# Side-chain swaps in a nanobody against a SnoaL-like protein

The starting design is a 113-residue nanobody modelled against a SnoaL-like protein from Promicromonosporaceae.

Target sequence: MTTTRLSAHDLIDGWGRLWNGELGLAPWLVTDDFTIRFGNPALAADADALRGPEALAEFIGAFRAGRDGLRYATTVERSGPGHAVCVWRADDDAAGVRVGGIDVFDLGDDGRAAHVWSVTAGRPLA

Starting nanobody: DVQLQASGGGSVQAGGSLRLSCVASQNNVFAQLAGWYRQVPGSQRERVALISNDRTRYAGSVEGRFTISRDNAKNSIYLQMNNLKPEDSAVYYCRAFYKPGYWGQGTQVTVSS

Here is the predicted structure of the unmutated complex.
Amino acid sequence: MTTTRLSAHDLIDGWGRLWNGELGLAPWLVTDDFTIRFGNPALAADADALRGPEALAEFIGAFRAGRDGLRYATTVERSGPGHAVCVWRADDDAAGVRVGGIDVFDLGDDGRAAHVWSVTAGRPLA
Amino acid sequence: DVQLQASGGGSVQAGGSLRLSCVASQNNVFAQLAGWYRQVPGSQRERVALISNDRTRYAGSVEGRFTISRDNAKNSIYLQMNNLKPEDSAVYYCRAFYKPGYWGQGTQVTVSS
């Protein structure tokens, strides 16, 4: 497979683009055994069994259906060996959405995300 | 109502070649992420090849022998399969990741020794 390591900055930048609808990025950002956990119970039913980039791309694509105006932006980045963290915000003016959150990334050996914990806050945090 | 139509399967002797095609009923269906998968009875579908923009990824068992490609003007993806082996025999499915994901109906490939 690839031997090029993904930097945490490039992972976080790509992650934002993925959630903004660039679904083709998923195989290059997350590992084949990727998993994700959302703090929101309503999302957990769909996401807890999610595994790998194909399922992630499908989940995000389905989530974005009817939410074309939703836009994510990263406001804070932190990283260290084997992990990364971003603080993000999401806005959709037409839907009146203005939220924030924190994602924590466990990284695989090549810098792709192996696991993400994602917590949504009811307002932007930064 | 996106439909994917896979074709190009058939029977071939080991060492031979086949080219699979998959056409989508709407524009841009394959523009982001698409792939070919295969399944033998009693097993899960396995990933054979993925294409995303200008990047490709292959299962180790087919790397060097199979090539995935895309023609956006024809709303199509292809799988060129060279040096076929009996263990490549399977139903091959195309898949698109276009908002929700879509599957083709499959095309049978049978490789005889």
């Amino acid at each position: 497979m690839t031997t090029t390591r993904l930097s945490a900055h490039d992972l976080i930048d790509g992650w934002g683009r993925l959630w903004n609808g660039e679904l083709g990025l998923a195989p290059w950002l997350v590992t084949d055994d990727f998993t994700i956990r959302f703090g929101n119970p309503a999302l957990a039913a769909d996401a807890d069994a999610l595994r790998g980039p194909e399922a992630l791309a499908e989940f995000i694509g389905a989530f974005r259906a009817g939410r074309d105006g939703l836009r994510y932006a990263t406001t804070v980045e932190r990283s260290g060996p084997g992990h990364a963290v971003c603080v993000w915000r999401a806005d959709d003016d037409a839907a009146g959405v203005r939220v924030g959150g924190i994602d924590v990334f466990d990284l695989g050996d090549d810098g792709r995300a192996a696991h993400v914990w994602s917590v949504t806050a009811g307002r932007p945090l930064a | 109502d996106v439909q994917l139509q896979a074709s190009g399967g058939g029977s071939v002797q080991a060492g031979g070649s086949l080219r699979l095609s998959c056409v989508a009923s709407q524009n841009n269906v394959f523009a982001q992420l698409a792939g070919w998968y295969r399944q033998v009875p009693g097993s899960q579908r396995e990933r054979v090849a993925l294409i995303s923009n200008d990047r490709t990824r292959y299962a180790g068992s087919v790397e060097g022998r199979f090539t995935i490609s895309r023609d956006n003007a024809k709303n199509s993806i292809y799988l060129q399969m060279n040096n076929l082996k009996p263990e490549d025999s399977a139903v091959y499915y195309c898949r698109a990741f276009y908002k929700p994901g879509y599957w083709g109906q499959g095309t049978q490939v049978t490789v005889s020794s």

Numbering runs sequentially along each chain, without an antibody scheme. Every structure and every effect described here comes from computational prediction, not experiment.

The nanobody sits across two helical stretches of the target. At the first, its L33 and L50 rest on the target's P27, its R55 lies against W28, and its Q32, S52 and R57 hydrogen-bond to the backbone. At the second, its Y37, R47 and F97 gather around the target's E54, while its R95 pairs with E58. The binder's R47 and R57 also form salt bridges with the target's D32.

Each mutant is compared with the baseline, the best design up to that point. All swaps are in the binder.

1. Could you tell me whether R55P, in CDR2, is likely to hurt the interaction with the target? Prediction: Yes, it likely hurts it badly. Arginine lies against the target's W28, whereas the proline mutant has no reliable placement. Proline lacks arginine's reach and constrains the backbone, and either could be responsible.

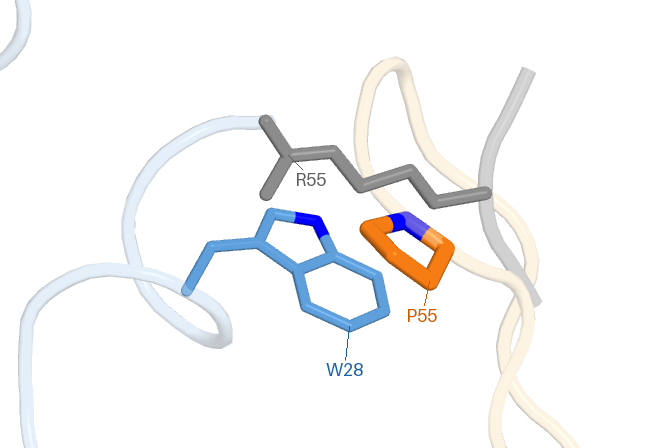
R55P, overlaid on the earlier design's pose near the target's W28, with the old side chain gray, the new one orange and target residues blue. Each close-up shows one of several predicted models, with close polar atoms joined by dashes; the text goes by what most predictions agree on, which may be fewer bonds.

2. Should I expect R55F to leave binding intact, or change it? Prediction: Change it, much for the worse. An aromatic ring might seem a natural partner for the target's W28, but this mutant also fails to settle into a dependable pose. Bulk alone apparently cannot replace arginine's flexible chain and charged tip.

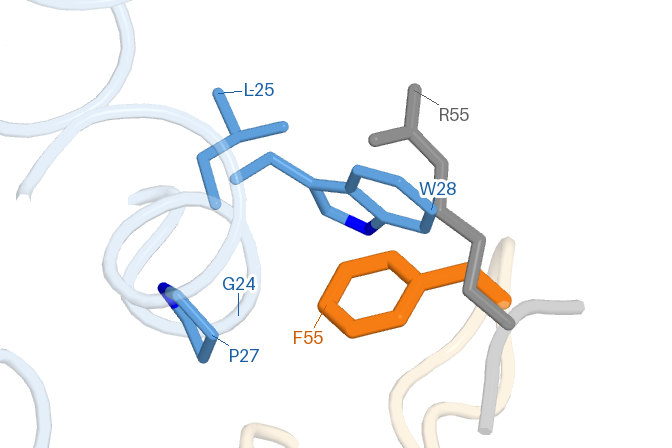
R55F beside the target's G24, L25, P27 and W28.

3. What does P100G, in CDR3, do to complex formation? Prediction: Complex formation is expected to be favoured. Proline has no consistent contact with the target, while glycine brushes its E58, G61 and A62. Removing the ring may let the loop relax against that helix. P100G joins the baseline.

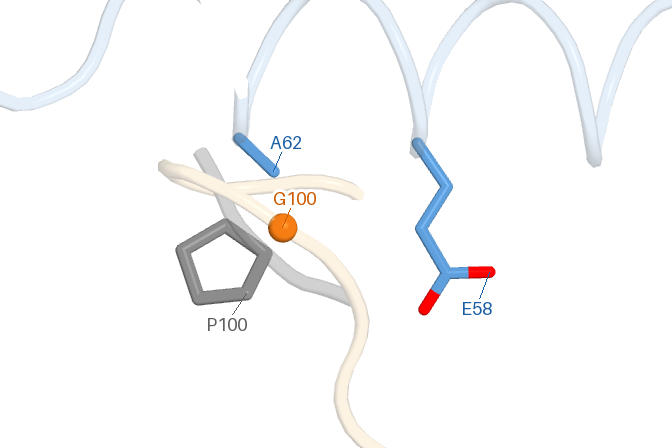
P100G near the target's E58 and A62.

4. If you tried G100V at the same spot, what would you anticipate for binding? Prediction: A decline. Valine gives up glycine's light touch on the target helix and finds no lasting contact of its own. The binder's Q32 gains packing on the target's L23, and its R47 on E54, without making up the loss. Like proline, valine may restrict the loop too much.

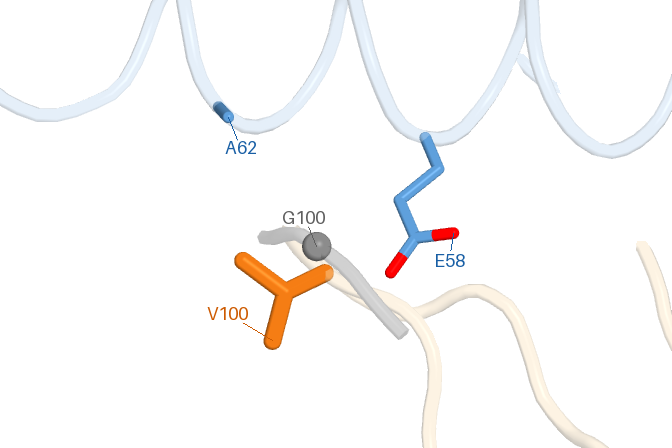
G100V with the target's E58 and A62.

5. How does F97P, in CDR3, change affinity for the target? Prediction: It probably lowers it. Phenylalanine covers the target's E54 and A57, while proline meets A57 and E58 instead. The binder's Q32 again picks up the target's L23. The likely cost is the loss of a broad ring over E54, perhaps along with a stiffer backbone.

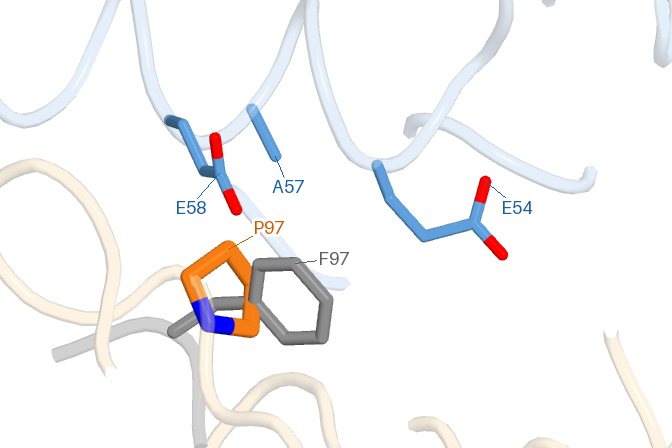
F97P beside the target's E54, A57 and E58.

6. Does the R55Y mutant, changed in CDR2, bind more tightly than the baseline? Prediction: No, it is expected to bind less tightly. Arginine rests against the target's W28, but tyrosine only grazes P27 and W28. As with phenylalanine, a rigid, neutral ring seems a poor substitute here.

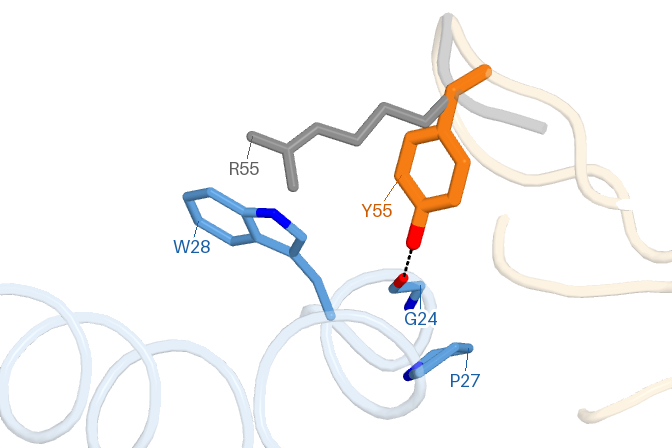
R55Y near the target's G24, P27 and W28.

7. Is Q32L, in CDR1, likely to hurt the interaction? Prediction: Yes, probably severely. Glutamine hydrogen-bonds to the backbone of the target's L23, and with leucine no trustworthy pose emerges. Leucine is similar in size but has no amide, which suggests that the polar contact helps position this loop.

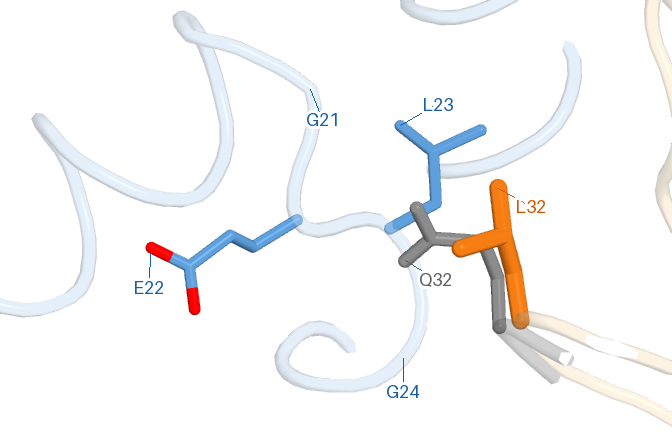
Q32L alongside the target's G21, E22, L23 and G24.

8. Would L33F, the next position in CDR1, leave binding intact or change it? Prediction: Change it, and greatly for the worse. Leucine sits on the target's P27. Phenylalanine keeps that contact and also reaches G24 and E54, so touching more of the target is no guarantee of a better fit. The ring may crowd the space between the two helical stretches.

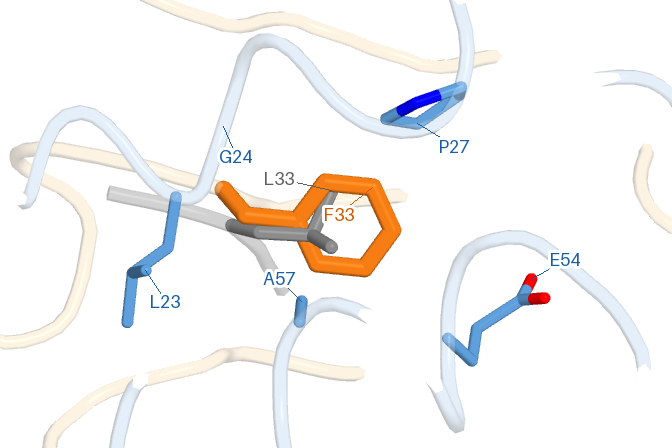
L33F among the target's L23, G24, P27, E54 and A57.

9. What follows for complex formation from G100R, in CDR3? Prediction: It is expected to be disfavoured. Arginine could in principle pair with the target's E58, but it holds no stable contact, and glycine's light approach to E58, G61 and A62 is lost. Proline, valine and arginine all trail glycine, pointing to a need for flexibility or minimal size.

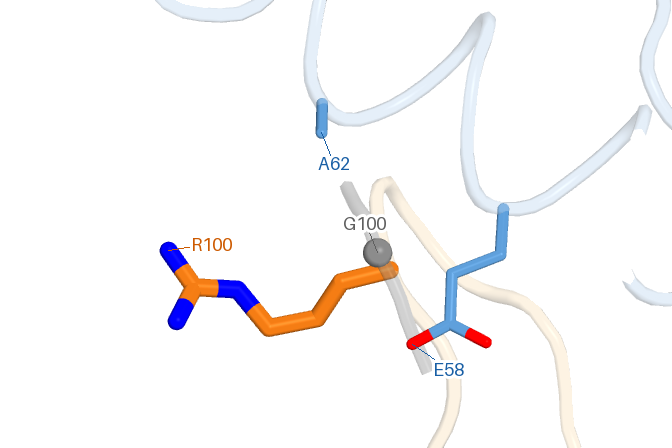
G100R near the target's E58 and A62.

10. If you tried G101S, also in CDR3, what outcome for binding would you anticipate? Prediction: An improvement. Glycine only skims the target's E58, whereas serine settles against it. A small side chain bearing a hydroxyl plausibly suits this acidic neighbour, adding contact without much bulk. G101S is kept alongside P100G.

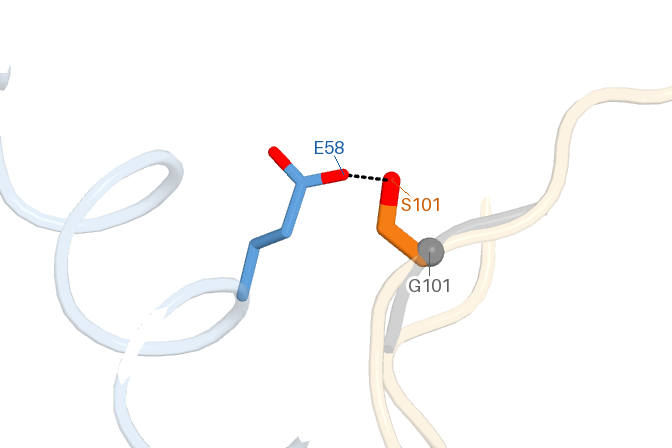
G101S next to the target's E58.

11. How does L50F, in CDR2, affect affinity? Prediction: It probably lowers it sharply. Leucine rests on the target's P27, and phenylalanine extends from there to E54. The binder's Q32 also gains a hydrogen bond to the target's G21 backbone and packing on E22. These additions do not explain the decline, though the ring may disturb the polar contacts around E54.

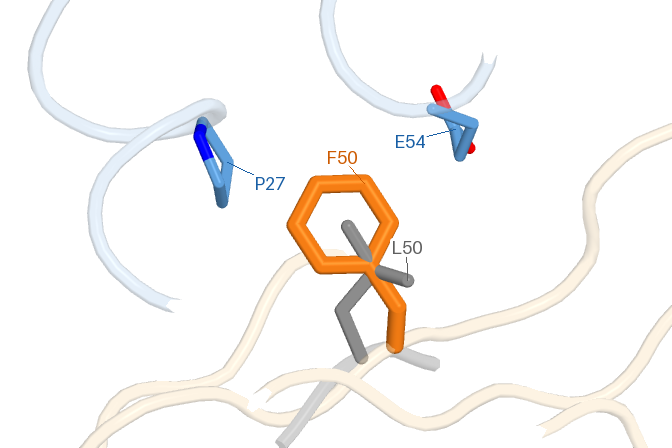
L50F with the target's P27 and E54.

12. Does the S52T mutant, changed in CDR2, hold the target more tightly than the baseline? Prediction: No, it is expected to hold about as tightly. Serine hydrogen-bonds to the target's G24 backbone and lies against G24 and W28. Threonine keeps only the G24 packing, while the binder's K99 gains contact with the target's A65. Serine's hydrogen bond therefore looks dispensable. The baseline is unchanged.

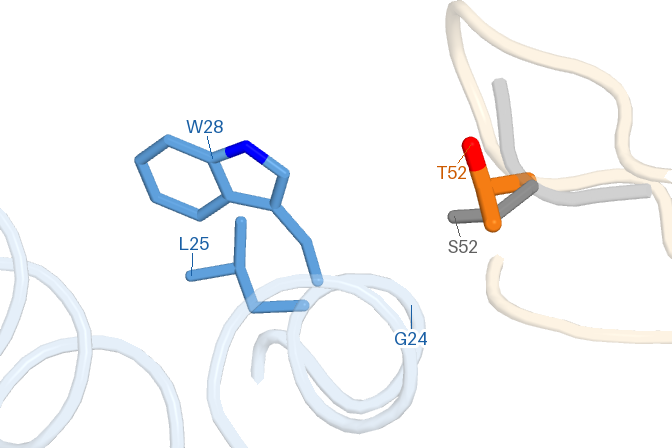
S52T beside the target's G24, L25 and W28.

13. Could you tell me whether R95Y, in CDR3, is likely to hurt the interaction? Prediction: Yes, it likely does great harm. Arginine's salt bridge to the target's E58 gives way to tyrosine packing on E54. The binder's F97 shifts from E54 to L23, its Q32 loses the hydrogen bond to L23, and its R47 gains packing on D32 and P53. Such broad rearrangement suggests that the charge pair keeps the two surfaces aligned.

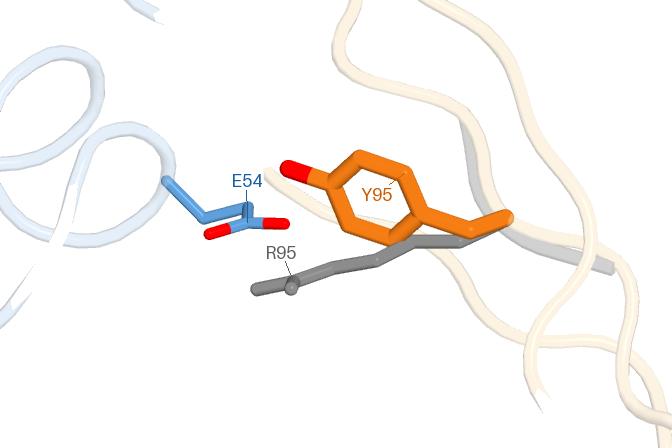
R95Y near the target's E54, with the old binder overlaid on the new pose.

14. Should I expect S101M, in CDR3, to preserve binding or change it? Prediction: Change it, far for the worse. Serine fits against the target's E58, but the methionine mutant cannot be placed with confidence. Since serine also outdoes glycine, this position appears to reward a small polar side chain and to reject a long, greasy one.

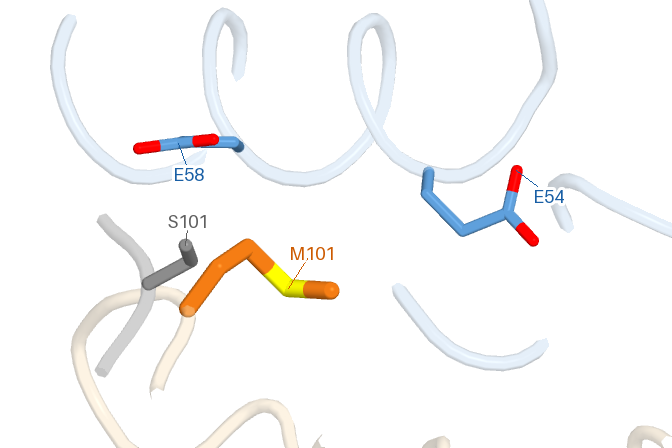
S101M with the target's E54 and E58.

15. What does S52G, in CDR2, do to complex formation? Prediction: It is expected to be favoured. Glycine gives up serine's hydrogen bond and just brushes the target's G24 and W28. Meanwhile the binder's Q32 gains packing on E22 and L23, and its K99 on A65. Removing the side chain may let the nanobody seat more comfortably, though the A65 contact also appears with threonine and brings no net gain there. S52G is carried forward.

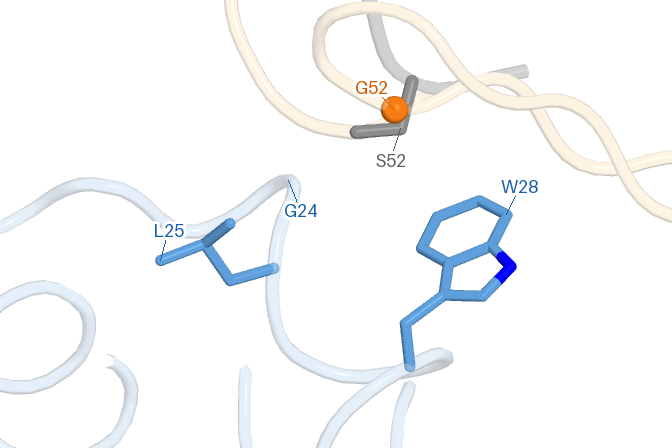
S52G near the target's G24, L25 and W28.

16. If you tried R55Y again, now with G52 and S101 in place, what would you anticipate for binding? Prediction: A steep decline. Tyrosine leaves the target's W28 for P27. The binder's L50 moves from P27 to E54, and its Y37 stops packing on E54. The binder's N53 gains packing and a backbone-to-backbone hydrogen bond with the target's G24, but that does not compensate. In both settings, tyrosine fails to reproduce arginine's fit on W28.

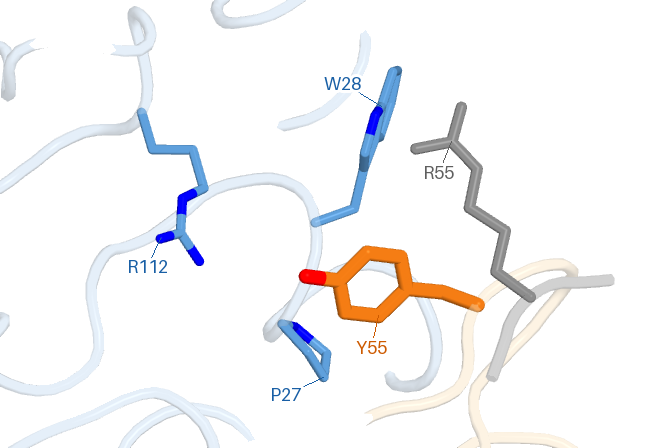
R55Y beside the target's P27, W28 and R112.

17. How does L33I, in CDR1, change affinity? Prediction: It probably lowers it a great deal. Leucine lies on the target's G24 and P27, while the isoleucine mutant has no convincing pose. The two are isomers, with isoleucine branching nearer the backbone. Together with the phenylalanine result, this implies that shape matters here beyond hydrophobicity.

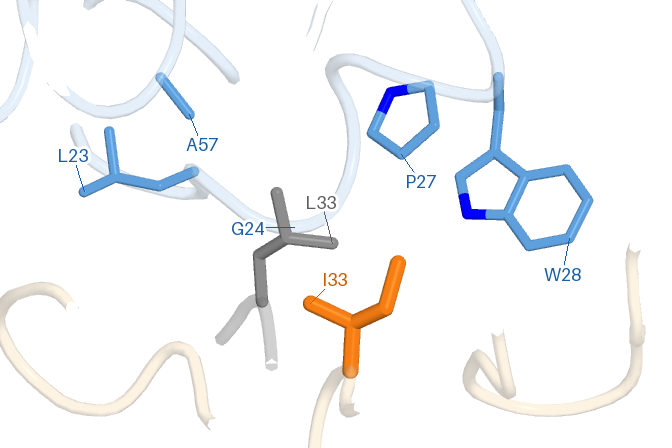
L33I among the target's L23, G24, P27, W28 and A57.

The best design overall carries S52G/P100G/G101S. It is predicted to bind far better than the start, and its interface is modelled with confidence. In that model, the binder's S101 both packs against and hydrogen-bonds to the target's E58.

Final nanobody: DVQLQASGGGSVQAGGSLRLSCVASQNNVFAQLAGWYRQVPGSQRERVALIGNDRTRYAGSVEGRFTISRDNAKNSIYLQMNNLKPEDSAVYYCRAFYKGSYWGQGTQVTVSS

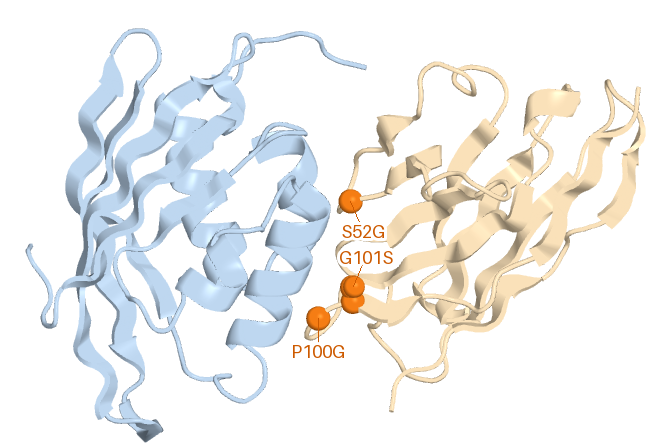
The whole final complex, with the target pale blue, the binder pale orange and the side chains that differ from the start as orange spheres.

What does this target want from a binder? Along its stretch from L23 to W28, the predictions favour closely fitted side chains: glutamine at binder position 32 to bond with the backbone, leucines at 33 and 50 over P27, and arginine at 55 against W28.

On the target's acidic helix, they favour arginine at binder position 95 and serine at 101, both engaging E58, with phenylalanine at 97 covering E54 and A57. The binder's Y37, R47 and R57 supply further polar contacts to E54 and D32, but they are never swapped, so their importance is untested. The same goes for any cost of R57 lying near the target's like-charged R112.

At binder positions 52 and 100, the predictions favour glycine, probably because it gives the loops room to settle. They weigh against aromatic rings at 33, 50, 55 and 95, proline at 55, 97 and 100, leucine at 32, isoleucine at 33, and bulky side chains at 100 or 101.